The target is nitrate reductase from Kaistia.

Target sequence: MRFLNPFAPREPAVNVEASARIKAWTRVALGLDEAARVLVHELACARPGCPPRETVVLVVPADAPPFRIALHRAMHELTEADLATAWRDRPPVEAD

Starting minibinder sequence: SEEEEEEEEDVIARITVYDEDGIVAELVILKNDTEEDIERKIEKLVKKFGNEYAKYIAWEIWDRLQ

The predicted pose of the binder on its target:
């Protein structure tokens, strides 16, 4: 399925549901309130030599600079423990 | 007349951005996109999500399109 066909289910609701879980897990892991915005994106690369899938979680607080993590897994492969671990172990400088 | 215009070969990277309502943006990088084409696509994301977000995506894309 190509992205030009908005009627066909592509990875159907799987990634939409995964994104909702990842955002919820992120809010819990970081103690975010509803004023903070959480964005999740998946980078898929078809070229040889690229990571096949990468999930980036970006946090945009209402009154502070945004920060993010990246995981070399597809969104649907991530678990709550993965997110909690990634946020806990993230290097302080890498996040800004 | 025929370069790598196959559907899978034309798309070399896809960034799908999700928010609370589901998919809010897609950015697709094609094999033949120039640096200017890619910068233009990233500018659309900047308008939607802000400069801080777009610069991280830009660096990821450039590194992969090397």
């Amino acid at each position: 399925m190509r992205f030009l066909n908005p009627f066909a289910p592509r990875e159907p609701a799987v990634n939409v549901e995964a994104s909702a879980r990842i955002k919820a897990w992120t809010r819990v892991a970081l103690g975010l309130d509803e004023a903070a915005r959480v964005l999740v994106h998946e980078l898929a690369c078809a070229r040889p030599g690229c990571p096949p899938r990468e999930t980036v979680v970006l946090v945009v607080p209402a009154d502070a600079p945004p920060f993010r993590i990246a995981l070399h897994r597809a969104m649907h492969e991530l678990t709550e423990a993965d997110l909690a671990t990634a946020w806990r172990d993230r290097p302080p400088v890498e996040a800004d | 007349s025929e370069e790598e215009e196959e559907e899978e070969e034309d798309v070399i990277a896809r960034i799908t951005v999700y928010d609370e309502d589901g998919i809010v943006a897609e950015l697709v990088i094609l094999k033949n996109d120039t640096e200017e084409d890619i910068e233009r696509k990233i500018e659309k994301l900047v308008k939607k999500f802000g400069n801080e977000y777009a610069k991280y995506i830009a660096w990821e894309i450039w590194d992969r399109l090397q």

Every structure here is a prediction, and every change in binding is computed from those structures rather than measured.

Our first step changes the binder's glycine 22 to alanine and isoleucine 57 to threonine, and predicted binding is essentially unchanged. Ala22, in the second strand, makes no lasting contact. Thr57, in the second helix, adds a hydrogen bond to target His41, but the binder shifts and its Tyr53 loses one to the same histidine, so the effects may cancel. The starting design remains the parent, the best design so far.

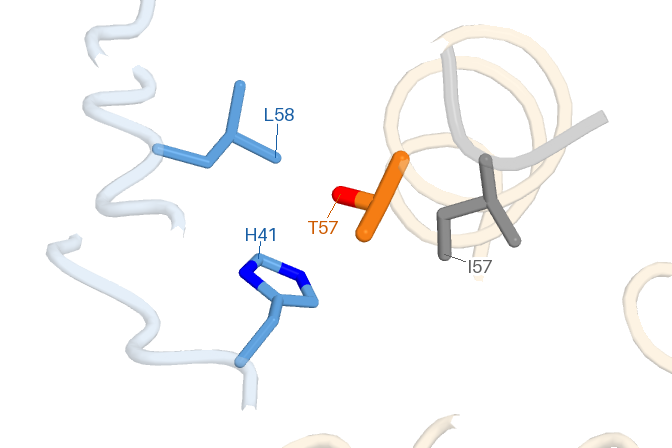
Isoleucine 57 to threonine beside target His41 and Leu58, with the old side chain gray, the new one orange and target residues blue. Here and below, any dashes link polar atoms that lie close in one sampled model; some don't hold up in repeat predictions, and the text doesn't count them.

Step two takes glutamate 20 to aspartate, tryptophan 59 to arginine and aspartate 63 to arginine, leaving predicted binding about the same. The binder's loop residue Asp20 forms a salt bridge with target Lys23, which the glutamate only grazes. On the helix, position 59 stays out of contact, while Arg63 brings a positive charge near target Arg68, perhaps offsetting that gain. We keep the parent.

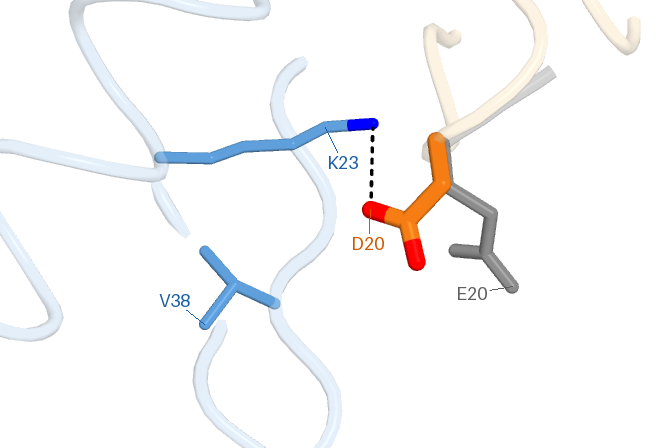
Glutamate 20 to aspartate, with target Lys23 and Val38.

Step three combines isoleucine 15 to methionine, aspartate 63 to arginine and arginine 64 to valine. Predicted binding is improved. In the binder's first strand, Met15 lies against target His41 and Leu43, as isoleucine does. Val64 keeps the contact with target Leu43 and the backbone hydrogen bond to target Arg47, while the salt bridge to target Glu54 passes from binder position 64 to 63. The binder also resettles, pairing its Glu20 with target Arg27. We cannot credit any one substitution, and all three go forward.

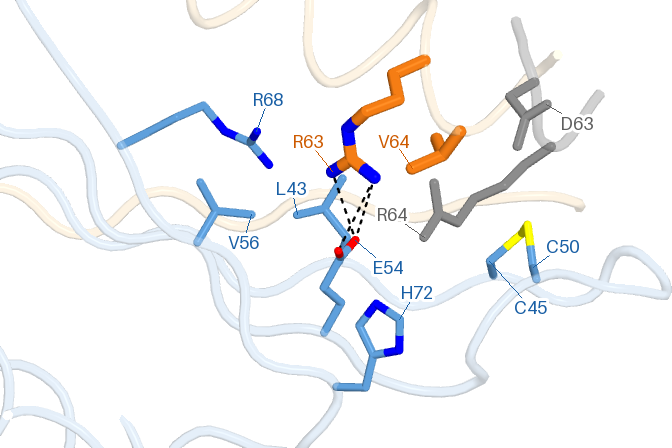
Arginine 64 to valine and aspartate 63 to arginine, near target Leu43, Cys45, Cys50, Glu54 and Arg68.

In step four, methionine 15 to phenylalanine reduces predicted binding. The ring still touches target Leu43 but loses His41, suggesting that a flexible chain spans these two residues more easily than a rigid ring. Methionine stays.

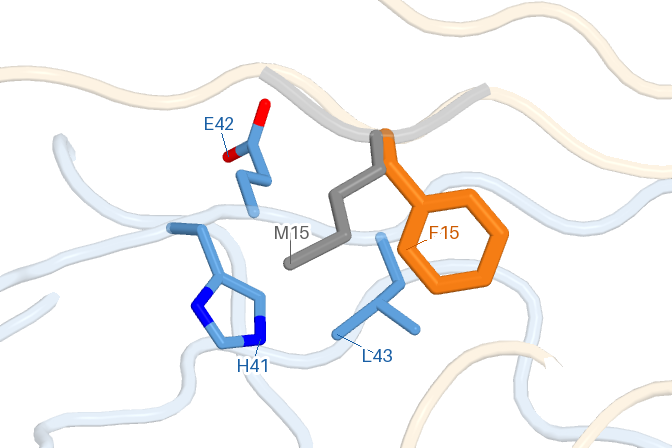
Methionine 15 to phenylalanine, with target His41, Glu42 and Leu43.

Step five makes tryptophan 59 to arginine on its own, and predicted binding improves. The parent's tryptophan rests against target Arg68, whereas the arginine has no stable partner, so the contacts do not explain the gain. We carry Arg59 forward, noting that it brought no net benefit within step two's combination.

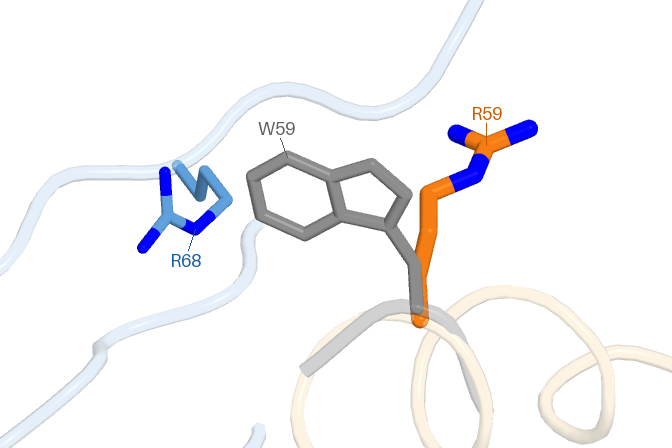
Tryptophan 59 to arginine, with target Arg68.

With glutamate 60 to glutamine, step six, predicted binding is reduced. From the binder's helix, Glu60 lies against target Val56 and forms a salt bridge with target Arg68. The neutral amide instead hydrogen-bonds to target His41 and Glu54, and the binder's loop loses its salt bridges to target Arg37. The new hydrogen bonds apparently cannot replace those charge pairs, and we retain glutamate.

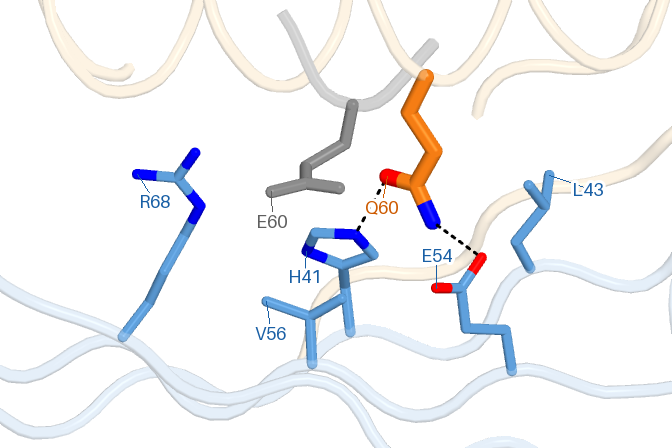
Glutamate 60 to glutamine, among target His41, Glu54, Val56 and Arg68.

Step seven pairs glutamate 60 to arginine with arginine 63 to lysine, and predicted binding is sharply reduced. Arg60 pairs with target Glu54 instead of Arg68, while Lys63 gives up its position's bridge to that glutamate. The binder shifts, and its loop again loses target Arg37. This fits a preference for an acid at position 60, although both substitutions may contribute. Neither is kept.

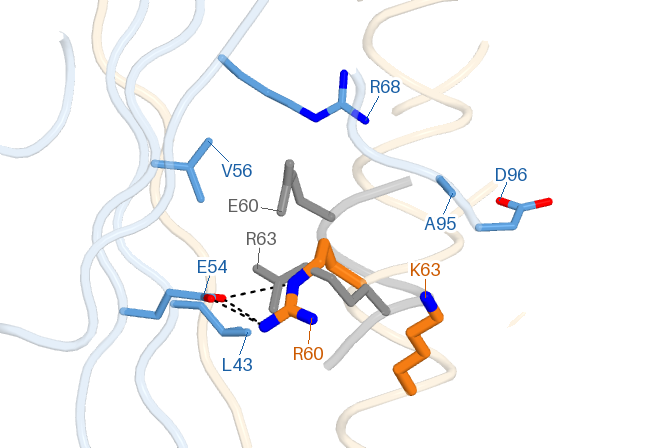
Glutamate 60 to arginine and arginine 63 to lysine, with target Glu54, Val56, Arg68 and Asp96.

Step eight, tyrosine 18 to threonine with glutamine 66 to aspartate, reduces predicted binding. On the first strand, Tyr18 hydrogen-bonds to target Asn15 and nestles against target Ser19, Val40 and Met75. Threonine preserves the backbone pairing with Val40, but of that packing only Ser19 remains. The smaller side chain is a plausible cause, though the binder's terminal Asp66 also loses a backbone hydrogen bond to target Arg47, and the loop's bridges to target Arg37 disappear. The parent stands.

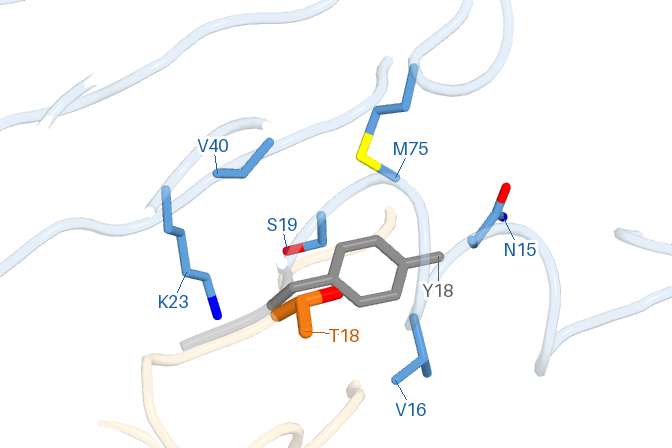
Tyrosine 18 to threonine, with target Asn15, Ser19, Lys23, Val40 and Met75.

Step nine changes glutamate 20 to aspartate and glutamate 52 to glutamine. Here predicted binding is improved. Asp20 keeps the salt bridges to target Arg27 and Arg37 and adds a hydrogen bond to the backbone of target Val38. The shorter acid seems to fit this site, which differs from its Lys23 contact in step two. Binder position 52 has no consistent contact before or after, but we cannot exclude a contribution. Both substitutions join the parent.

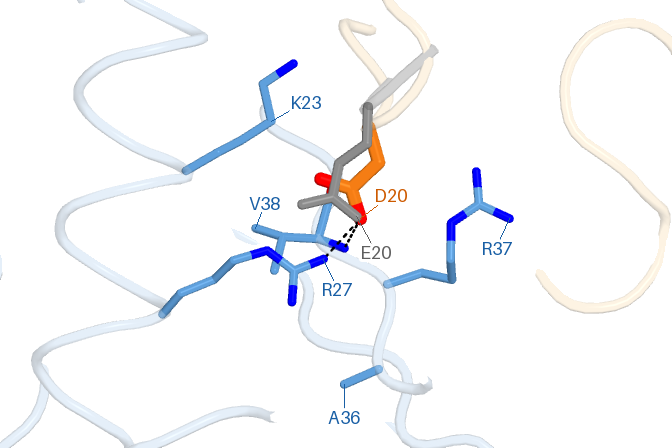
Glutamate 20 to aspartate, with target Arg27, Arg37 and Val38.

Isoleucine 57 to phenylalanine, step ten, improves predicted binding. Isoleucine now only brushes target His41, while the larger ring reaches both His41 and Leu39. It probably fills space between the binder's helix and the target's strand, and we keep it.

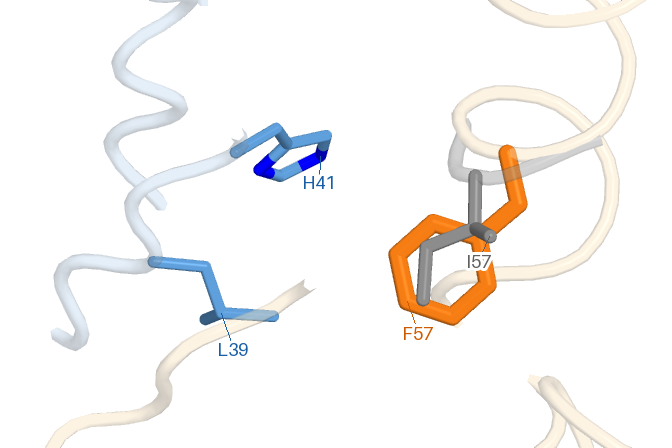
Isoleucine 57 to phenylalanine, with target Leu39 and His41.

In step eleven, we take arginine 14 to glutamine and aspartate 20 to tyrosine, and predicted binding is greatly reduced. Gln14 maintains backbone pairing with target Ala44 and adds contacts with target Asn5 and Phe7. Tyr20, however, loses the bridge to target Arg27 and the hydrogen bond to target Val38, and binder Asp21 lets go of target Arg37. The loop is the likelier source of the loss, and both substitutions are dropped.

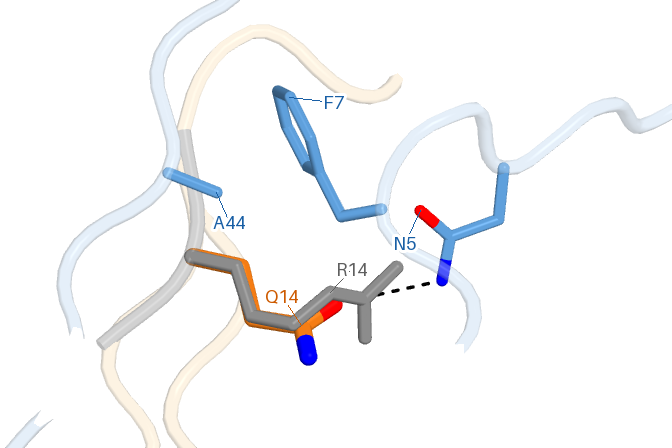
Arginine 14 to glutamine, with target Asn5, Phe7 and Ala44.

Step twelve brings alanine 13 to aspartate and glutamate 60 to lysine. Predicted binding is strongly reduced, and the binder cannot be placed reliably, so we have no new contacts to read. Lysine would put a like charge beside target Arg68, and aspartate would add a charge where alanine skims target Ala44 and Cys45. Either could be costly, and we stay with the parent.

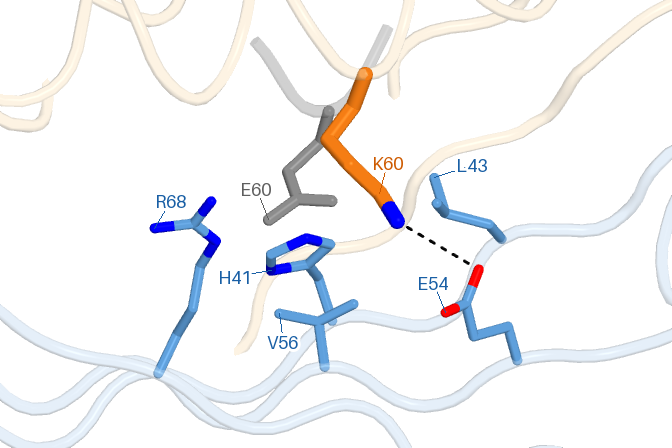
Glutamate 60 to lysine, with target Glu54, Val56 and Arg68.

For step thirteen, valine 17 to threonine, predicted binding is improved. Threonine has nearly the shape of valine, so this strand position still sits against target His41, now with a hydrogen bond as well. Giving the histidine a polar partner without sacrificing packing probably explains the gain. Thr17 goes forward.

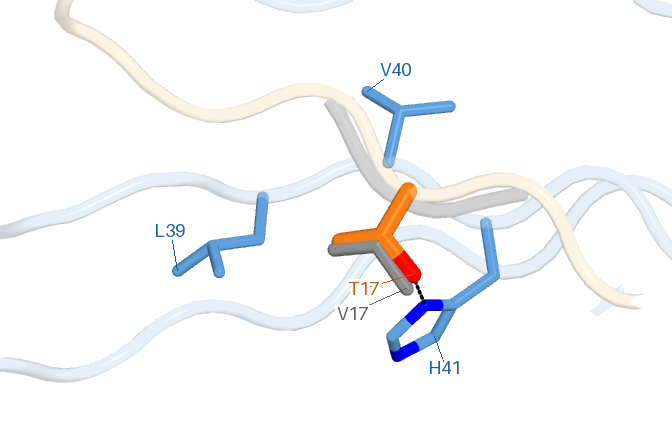
Valine 17 to threonine, with target Leu39, Val40 and His41.

Step fourteen changes aspartate 20 to phenylalanine, aspartate 21 to tyrosine and glutamine 66 to glutamate, which greatly reduces predicted binding. The aromatic loop forfeits its salt bridges to target Arg27 and Arg37 and its hydrogen bond to target Val38. A backbone hydrogen bond from binder Glu66 to target Arg47 seems small compensation. We keep none of them.

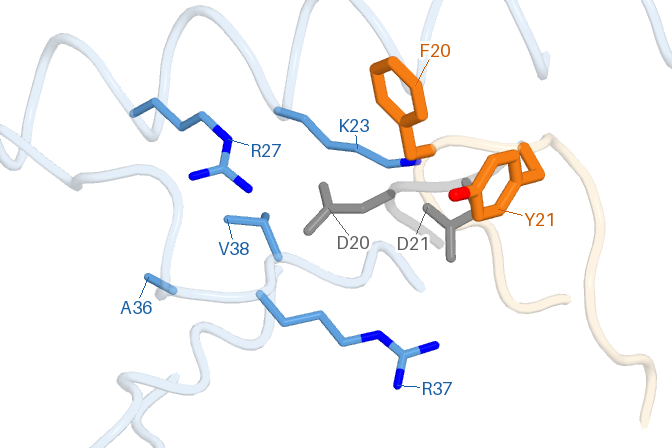
Aspartate 20 to phenylalanine and aspartate 21 to tyrosine, with target Lys23, Arg27, Arg37 and Val38.

Tyrosine 18 to histidine, step fifteen, leaves predicted binding practically unchanged. Histidine still reaches target Asn15, Ser19 and Met75, and hydrogen-bonds to Ser19 in place of Asn15. A polar ring seems to preserve much of what threonine loses here. The parent keeps its tyrosine.

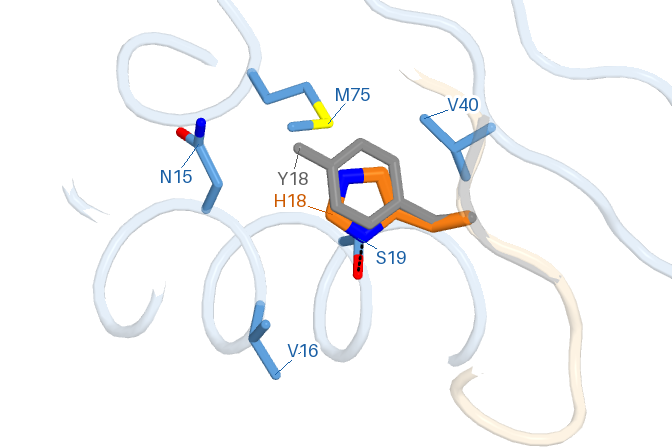
Tyrosine 18 to histidine, with target Asn15, Val16, Ser19, Val40 and Met75.

Step sixteen is arginine 14 to tyrosine, and predicted binding is effectively unchanged. Backbone pairing with target Ala44 persists, and the tyrosine adds packing against target Phe7 and Ala44 and hydrogen bonds to target Glu42 and Arg53. Binder Ile12 loses its contact with target Arg47, which may offset these additions. Arginine stays.

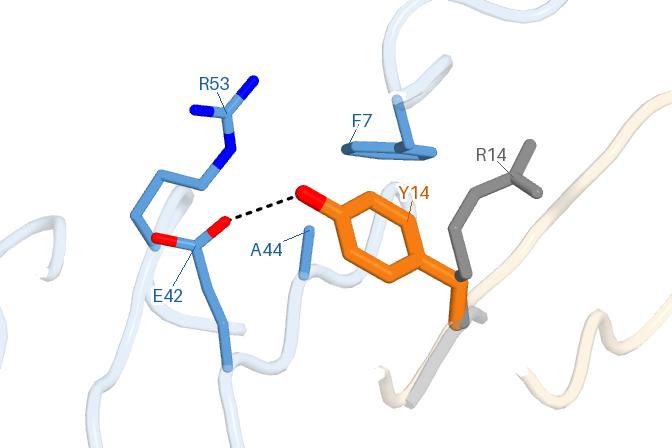
Arginine 14 to tyrosine, with target Phe7, Glu42, Ala44 and Arg53.

The best design overall is therefore the parent from step thirteen: SEEEEEEEEDVIARMTTYDDDGIVAELVILKNDTEEDIERKIEKLVKKFGNQYAKYFAREIWRVLQ

It carries Met15, Thr17, Asp20, Gln52, Phe57, Arg59, Arg63 and Val64. Its predicted binding is greatly improved over the start, and its interface is modelled with confidence.

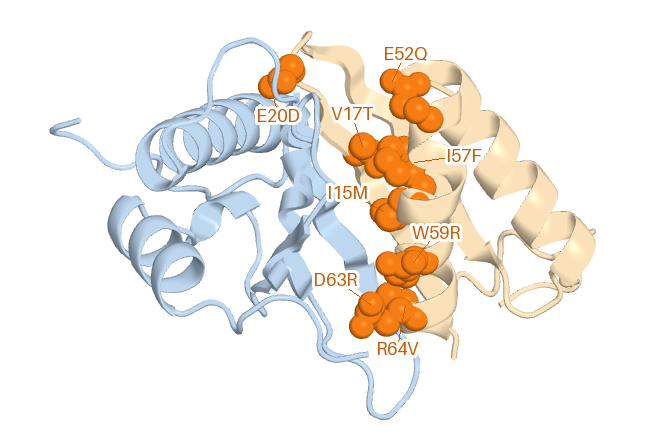
The whole final complex, with the target pale blue, the binder pale orange and side chains that differ from the start as orange spheres.

So what does this target want? The predictions favor a binder strand whose positions 12, 14, 16 and 18 pair backbone to backbone with target Ala46, Ala44, Glu42 and Val40. Along that strand, they favor a nonaromatic hydrophobic side chain at 15, threonine at 17 for target His41, and a polar ring at 18. In the loop, they favor aspartates at 20 and 21, facing target Arg27 and Arg37. On the helix, they favor phenylalanine at 57 over target Leu39 and His41, and glutamate at 60 opposite target Arg68. Binder Arg59 helps for unclear reasons, while Met15, Gln52, Arg63 and Val64 gain only in combinations, as does Asp20.

The predictions argue against phenylalanine at 15 and against removing or reversing the charge at 60. From combined substitutions, they also discourage a small residue at 18 and aromatic residues in place of the loop's acids.